# Mutations in a minibinder against a Halorutilus salinus winged helix-turn-helix protein

The target was a winged helix-turn-helix domain-containing protein from Halorutilus salinus.

Target sequence: MSEAETKGDTEPYAEDSVLTAVFGNHAEPKILAALLSEPDQDMNVTRIAELAGVSRKTVYEHLDRFVELGLVEQPREVAGSKMYVIDTEDDAAEKLADFEWGMIDRVAELRE

Starting minibinder sequence: QTLAERIVELAKANSKNELEFIRNIIKLLREKRDEFESHEEYKEVIKEIKKLGDEVKEEYKARR

Predicted structure:
């Protein structure tokens, strides 16, 4: 595990996620990691982009597909902003989280 | 009670299903990352959490 004793809250959540460690630093694993980081709290695109470490444009490019595939719930509109959250009842979303569970110790070994 | 036991209990208490349980474990591990004295301790706690958590995950599956 590498760490920075600088401004830790400026580092995207996804940068140190299990999904990016396994699949690489690509938009899709980053966005999914961001969504999985808060499974019971919906988020707007700006927040997802911050957690994922990608642009808002990049989030828009992928997010509708995740909704179409059922990984992400149909968005709700709150104060003019669409809000997204992982579908915790979806079998594939559960399997994705279970994959992270299976890999977390291996990723910890690798990052030493 | 070990740190792993406390984390598993807290995650179980705050989860409605297996997905939330897994995510709450990962969240707690990240929140407590600075409390570990070494990377070796972190790895050992993860191993213990997986043993305990596998049993909890089976409990969620048995309720279906």
């Amino acid at each position: 595990m590498s760490e920075a004793e600088t401004k830790g809250d400026t580092e995207p959540y996804a940068e140190d996620s299990v999904l990016t460690a396994v699949f690489g630093n690509h938009a899709e694993p980053k966005i999914l990691a961001a969504l999985l980081s808060e499974p019971d709290q919906d988020m707007n695109v700006t927040r997802i982009a911050e957690l994922a470490g990608v642009s808002r444009k990049t989030v828009y490019e992928h997010l509708d597909r995740f909704v179409e595939l059922g990984l992400v719930e149909q968005p709700r509109e709150v104060a003019g902003s669409k809000m997204y959250v992982i579908d915790t009842e979806d079998d594939a979303a559960e399997k994705l989280a279970d994959f992270e569970w299976g890999m977390i110790d291996r990723v910890a070994e690798l990052r030493e | 009670q070990t740190l792993a036991e406390r984390i598993v209990e807290l995650a179980k208490a705050n989860s409605k299903n297996e997905l939330e349980f897994i995510r709450n474990i990962i969240k707690l591990l990240r929140e407590k990352r600075d409390e570990f004295e070494s990377h070796e301790e972190y790895k050992e706690v993860i191993k213990e959490i997986k043993k305990l958590g596998d049993e909890v995950k089976e409990e969620y599956k048995a309720r279906r």

All structures and effects on binding described here were computational predictions, not measurements.

## R30N

Binder R30, on helix 2, rested against target Y13. With R30N in place, predicted binding was about the same as for the starting design, which was retained. The shorter asparagine only grazed Y13, suggesting that close contact here contributed little.

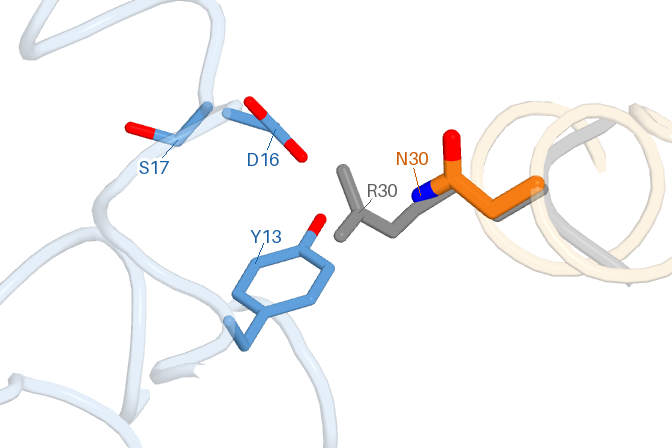
R30N with target Y13, D16 and S17, showing the old side chain in gray, the new one in orange and target residues in blue. Here and below, any dashes link polar atoms that lie close in one sampled model; a bond that most other predictions lack is treated as absent in the text.

## R23F

Binder R23, on helix 2, lay against target L36 and P39, hydrogen-bonded to Y13 and the L36 backbone, and formed a salt bridge with E100. Once R23F was made, the modelled interaction was essentially preserved, and the starting design was kept. The phenylalanine contacted target L36, A97 and E100, so nonpolar packing may have offset the lost polar bonds.

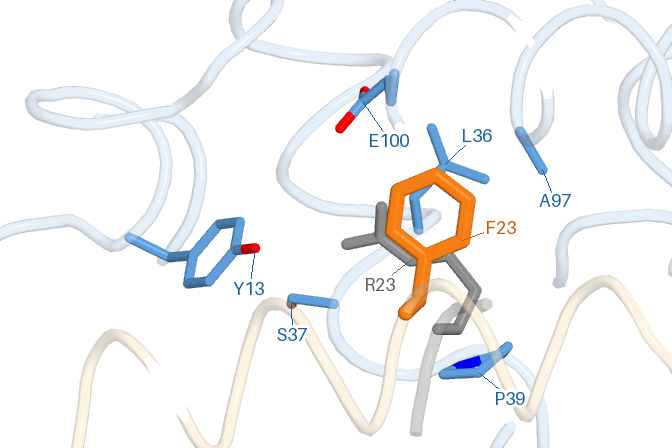
R23F with target Y13, L36, S37, P39, A97 and E100.

## L19F

Binder L19, on helix 2, touched target P39, T88 and E94. The L19F mutation was predicted to help binding, and this candidate became the best design so far. The ring kept those contacts and also reached target L36, A93 and A97, probably filling a largely nonpolar pocket more completely than leucine had.

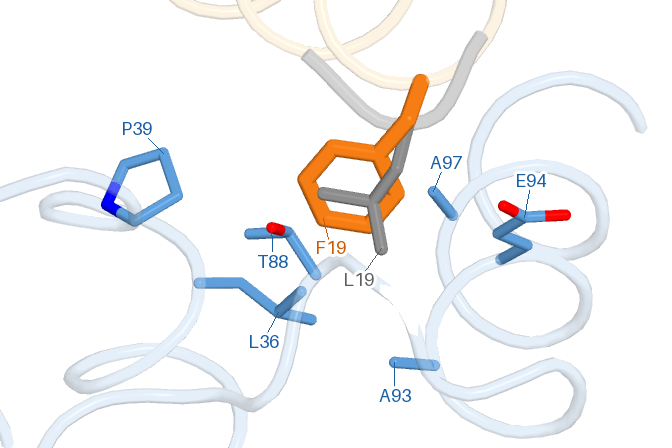
L19F with target L36, P39, T88, A93, E94 and A97.

## I22V

Binder I22, on helix 2, sat against target A97 and W101. Changing it by I22V had no net effect on computed binding, and the mutation was not adopted. Valine reached the same residues, so a slightly smaller branched hydrophobic side chain appeared sufficient.

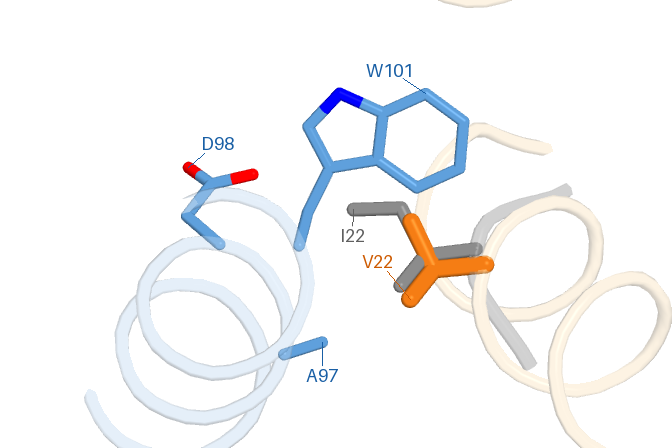
I22V with target A97, D98 and W101.

## H39D

Binder H39, on helix 3, hydrogen-bonded to the backbone of target A108 and touched E112. Predicted affinity after H39D stood below that of the best design so far, and histidine was retained. Aspartate made no lasting contact with the target. It probably could not donate the backbone hydrogen bond, and its charge was ill suited to the acidic E112 nearby.

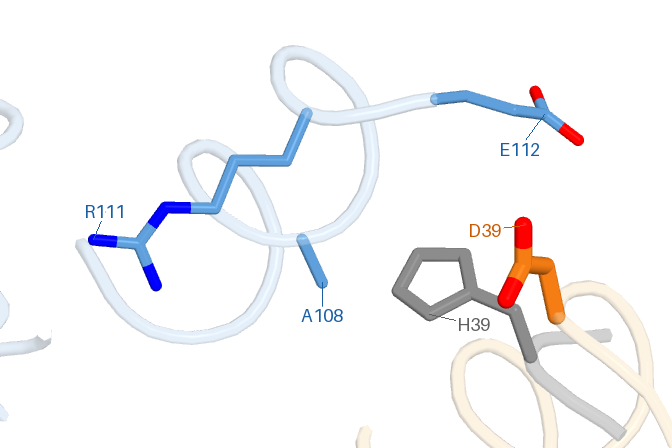
H39D with target A108, R111 and E112.

## F21Y

Binder F21, on helix 2, lay against target W101. With F21Y in place, predicted binding was far weaker than for the best design so far, and the candidate was dropped. Tyrosine did not stay in contact with the target, and binder D54 lost its hydrogen bond to target W101. The added hydroxyl may have been hard to accommodate in the nonpolar packing around the tryptophan.

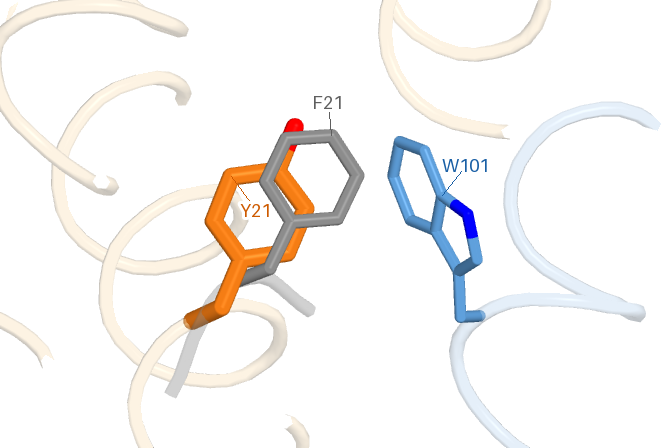
F21Y with target W101.

## F19E, I25F and K57A

Binder F19 occupied the pocket around target L36 and A97, binder I25 (helix 2) touched target W101, and binder K57 (helix 3) contacted both W101 and, through a salt bridge, D98. Once F19E, I25F and K57A were made, the predicted interaction was severely undermined, and all were discarded. The binder could not be placed reliably on the target. Burying a charge near target E94, crowding W101 or removing the salt bridge could each have contributed, but their effects were not separated.

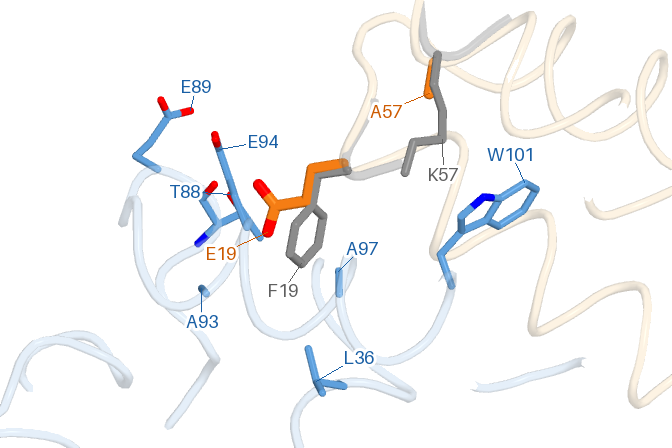
F19E and K57A, with the variant laid onto the earlier design's pose, beside target L36, T88, E89, A93, E94, A97 and W101.

## R23A

In the design carrying F19, binder R23 still contacted target L36 and P39, with a hydrogen bond to the L36 backbone and a salt bridge to E100. R23A was computed to help binding and was carried forward alongside L19F. Alanine sat against target S37 and P39, while binder E20 gained contact with target P39 and D40, and binder I26 with target I104. Removing the long side chain may have let helix 2 settle more closely, outweighing the lost polar bonds.

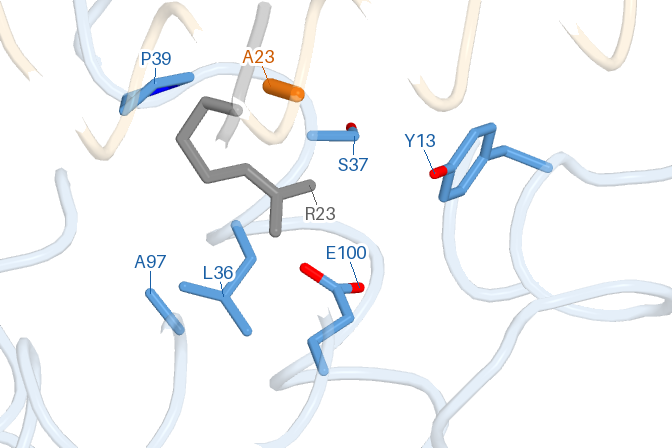
R23A with target Y13, L36, S37, P39, A97 and E100.

## I46L

Binder I46, on helix 3, rested on target I104 and D105. The I46L change produced no net effect on predicted binding and was not kept. Leucine touched the same residues, suggesting that hydrophobic character mattered more than exact branching.

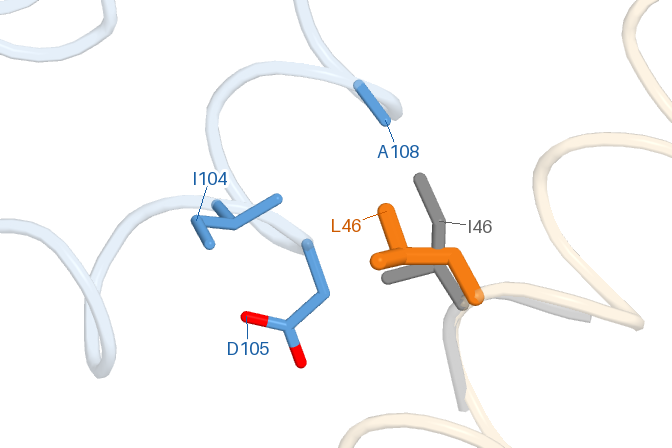
I46L with target I104, D105 and A108.

## F21Q

Binder F21 remained in contact with target W101. Expected affinity after F21Q stood far below that of the best design so far, so phenylalanine stayed. No reliable binding arrangement emerged. Taken with F21Y, this suggested that the position tolerated polar groups poorly, with or without an aromatic ring.

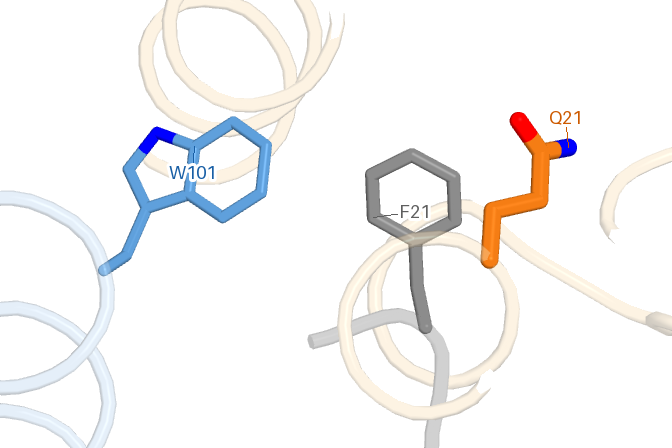
F21Q, with the variant laid onto the earlier design's pose, beside target W101.

## R30K

Binder R30 now touched target Y13 and hydrogen-bonded to the backbones of Y13 and D16. With R30K in place, modelled binding was about the same as for the best design so far, which was retained. Lysine kept its interactions with target Y13 and exchanged the D16 backbone bond for a salt bridge to that residue, apparently an even trade.

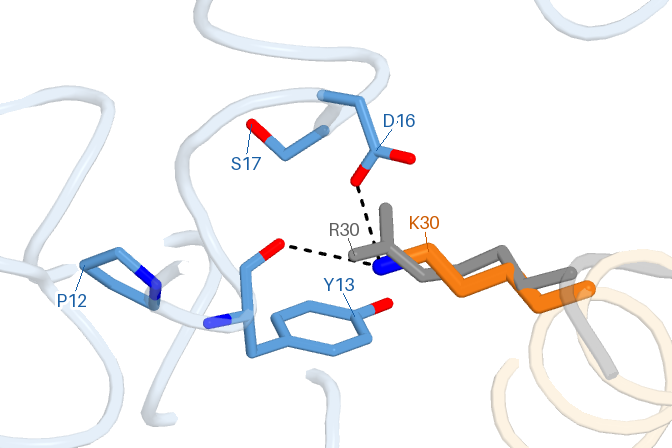
R30K with target P12, Y13, D16 and S17.

## K27T

Binder K27, on helix 2, touched target S37, hydrogen-bonded to its backbone and formed a salt bridge with E38. Once K27T was made, the predicted interaction was preserved, and the mutation was not taken forward. Threonine had no persistent target contact. The lysine's bonds evidently added little, as is common for polar contacts that compete with water.

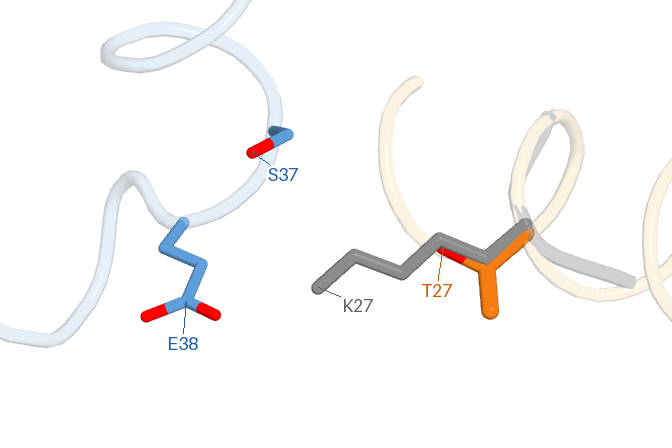
K27T with target S37 and E38.

## I25Y, R30M and D54E

Binder I25 touched target W101, binder R30 bonded to the backbones of target Y13 and D16, and binder D54 (helix 3) hydrogen-bonded to target W101. Together, I25Y, R30M and D54E were predicted to hurt binding greatly, and none was kept. Tyrosine contacted target W101 and I104, methionine touched Y13 and D16 without hydrogen bonds, and glutamate retained the bond to W101. Along helix 3, binder H39 and K43 lost their contacts with target A108, and binder I46 lost target I104. Extra bulk around W101 may have displaced this helix, although no single mutation could be blamed.

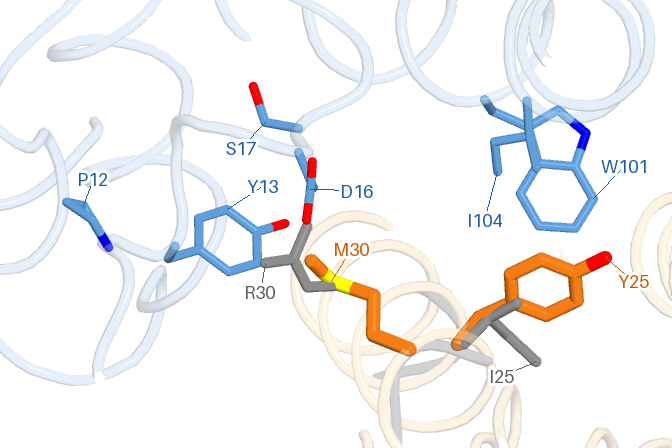
R30M and I25Y with target P12, Y13, D16, S17, W101 and I104.

## F19L, I26Y and K43V

Binder F19 filled its pocket, binder I26 (helix 2) touched target E100 and I104, and binder K43 (helix 3) lay against target A108 and E109, forming salt bridges with E109 and E112. The combination of F19L, I26Y and K43V impaired computed binding and was set aside. Leucine no longer reached target L36 or A93, tyrosine added a contact with target V18, and valine kept the packing without the salt bridges. Reversing the earlier favorable L19F was a plausible cause, though the other mutations could have contributed.

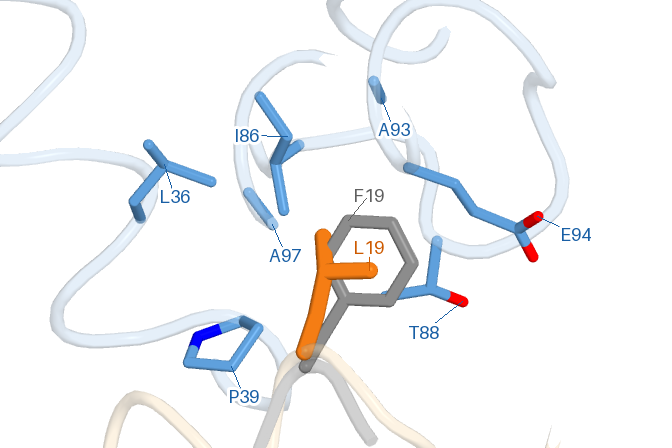
F19L with target L36, P39, I86, T88, A93, E94 and A97.

## I46E

Binder I46 was still seated on target I104 and D105. Predicted affinity after I46E stood far below that of the best design so far, and the candidate was discarded. The binder adopted a different pose, in which the glutamate made no stable target contact. A negative charge was probably incompatible with both the hydrophobic I104 and the acidic D105.

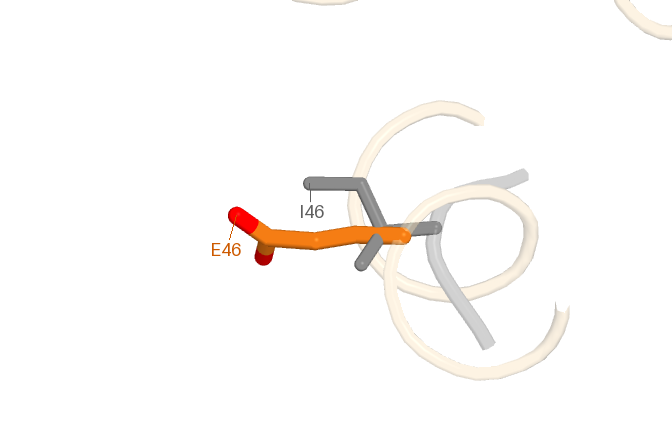
I46E, with the old binder laid onto the new pose and no target residue close enough to be drawn.

## E18H

Binder E18, on helix 2, touched target E94 and lay close to the like charges of both E94 and D98. With E18H in place, predicted binding matched that of the best design so far, which was kept. Histidine removed the charge clash and hydrogen-bonded to target E94. The contacts did not explain the absence of a gain.

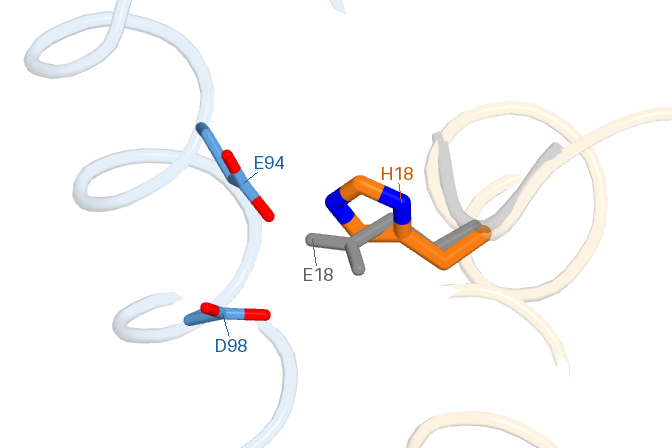
E18H with target E94 and D98.

## A23F

Binder A23 sat against target S37 and P39. Once A23F was made, the modelled interaction was undermined, and alanine was retained. The ring contacted target L36, A97 and E100, while binder E20 lost target P39 and binder I26 lost target E100. Phenylalanine had been neutral when it replaced arginine in the design carrying L19. Here it may have undone the closer fit allowed by alanine, or competed with binder F19 for target L36 and A97.

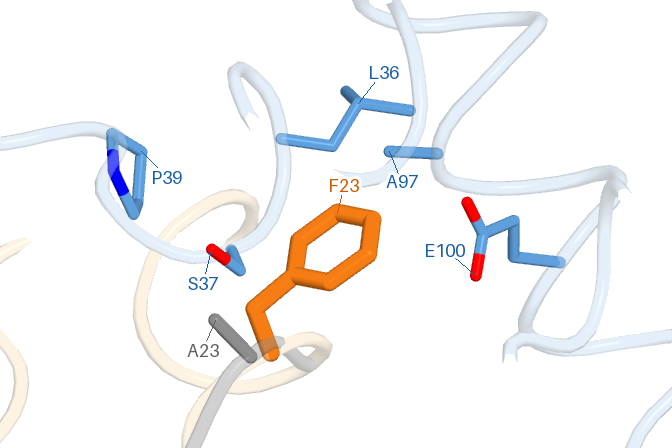
A23F with target L36, S37, P39, A97 and E100.

## I26Q, I46V and Y60F

Binder I26 touched target E100 and I104, binder I46 touched target I104 and D105, and binder Y60 (helix 3) had no consistent target contact. Jointly, I26Q, I46V and Y60F were predicted to help binding, and this candidate became the best design so far. Glutamine gave up target I104 but hydrogen-bonded to E100, valine added contact with target A108, and phenylalanine remained off the interface. A polar partner for E100 and a closer fit of helix 3 were both plausible explanations, but no mutation was tested alone.

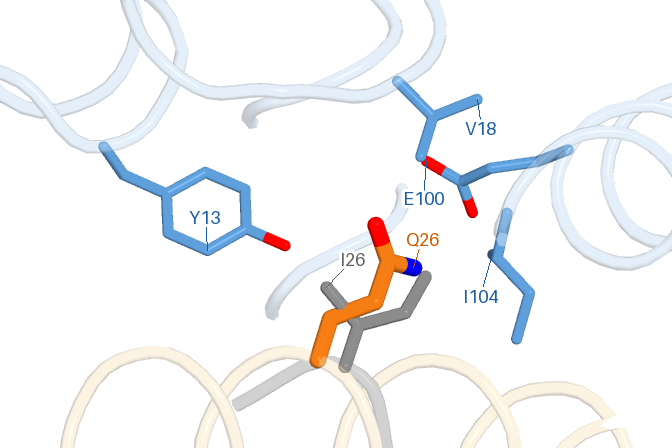
I26Q with target Y13, V18, E100 and I104.

## K43V

Binder K43 lay against target A108 and E109, with a salt bridge to E109. Changing it by K43V had no net effect on predicted binding, and lysine was kept. Valine preserved the packing, so the salt bridge seemed dispensable. This also made K43V a less likely cause of the decline seen with F19L and I26Y, although the surrounding design had since changed.

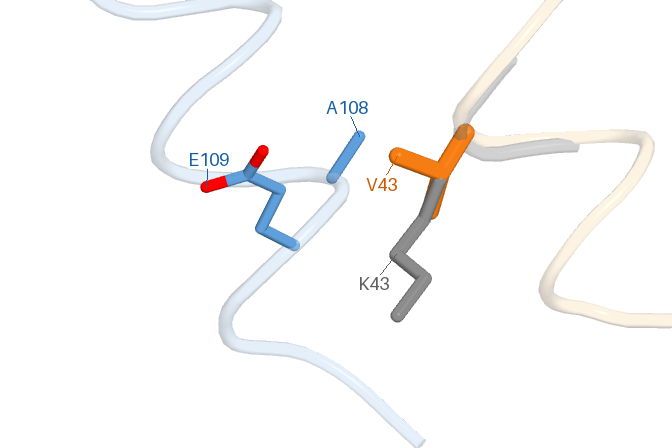
K43V with target A108 and E109.

## The best design and what the predictions favored

The best design overall carried L19F, R23A, I26Q, I46V and Y60F. Its interface was modelled with confidence, and its predicted binding was far stronger than that of the starting design.

Final minibinder sequence: QTLAERIVELAKANSKNEFEFIANIQKLLREKRDEFESHEEYKEVVKEIKKLGDEVKEEFKARR

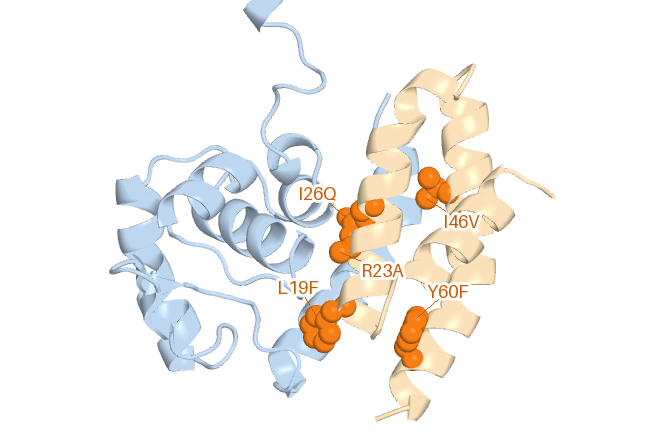
The whole final complex, with the target in pale blue, the binder in pale orange and side chains that differ from the start as orange spheres.

The predictions favored well-fitted nonpolar side chains on binder helices 2 and 3. Position 19 did best with phenylalanine in the pocket formed by target L36, P39, I86, T88, A93, E94 and A97, paired with a small residue, alanine, at binder position 23. Target W101 was best met by phenylalanine at binder position 21, with isoleucine or valine at 22, while binder I25, D54 and K57 completed its surroundings. Binder position 46 called for an aliphatic side chain against target I104 and D105.

Among polar residues, the predictions favored keeping binder H39 for its bond to the target A108 backbone. Binder Q26 suited target E100, although it was seen only in combination. Binder positions 18, 27, 30 and 43 tolerated the single substitutions tried, and their salt bridges or charge clashes mattered little.

The changes to avoid, by these predictions, were polar groups at binder position 21, acidic residues at 39 or 46, and a bulky residue at 23 beside F19. Aromatic residues at 25 and glutamate at 19 were also suspect, though they appeared only alongside other mutations.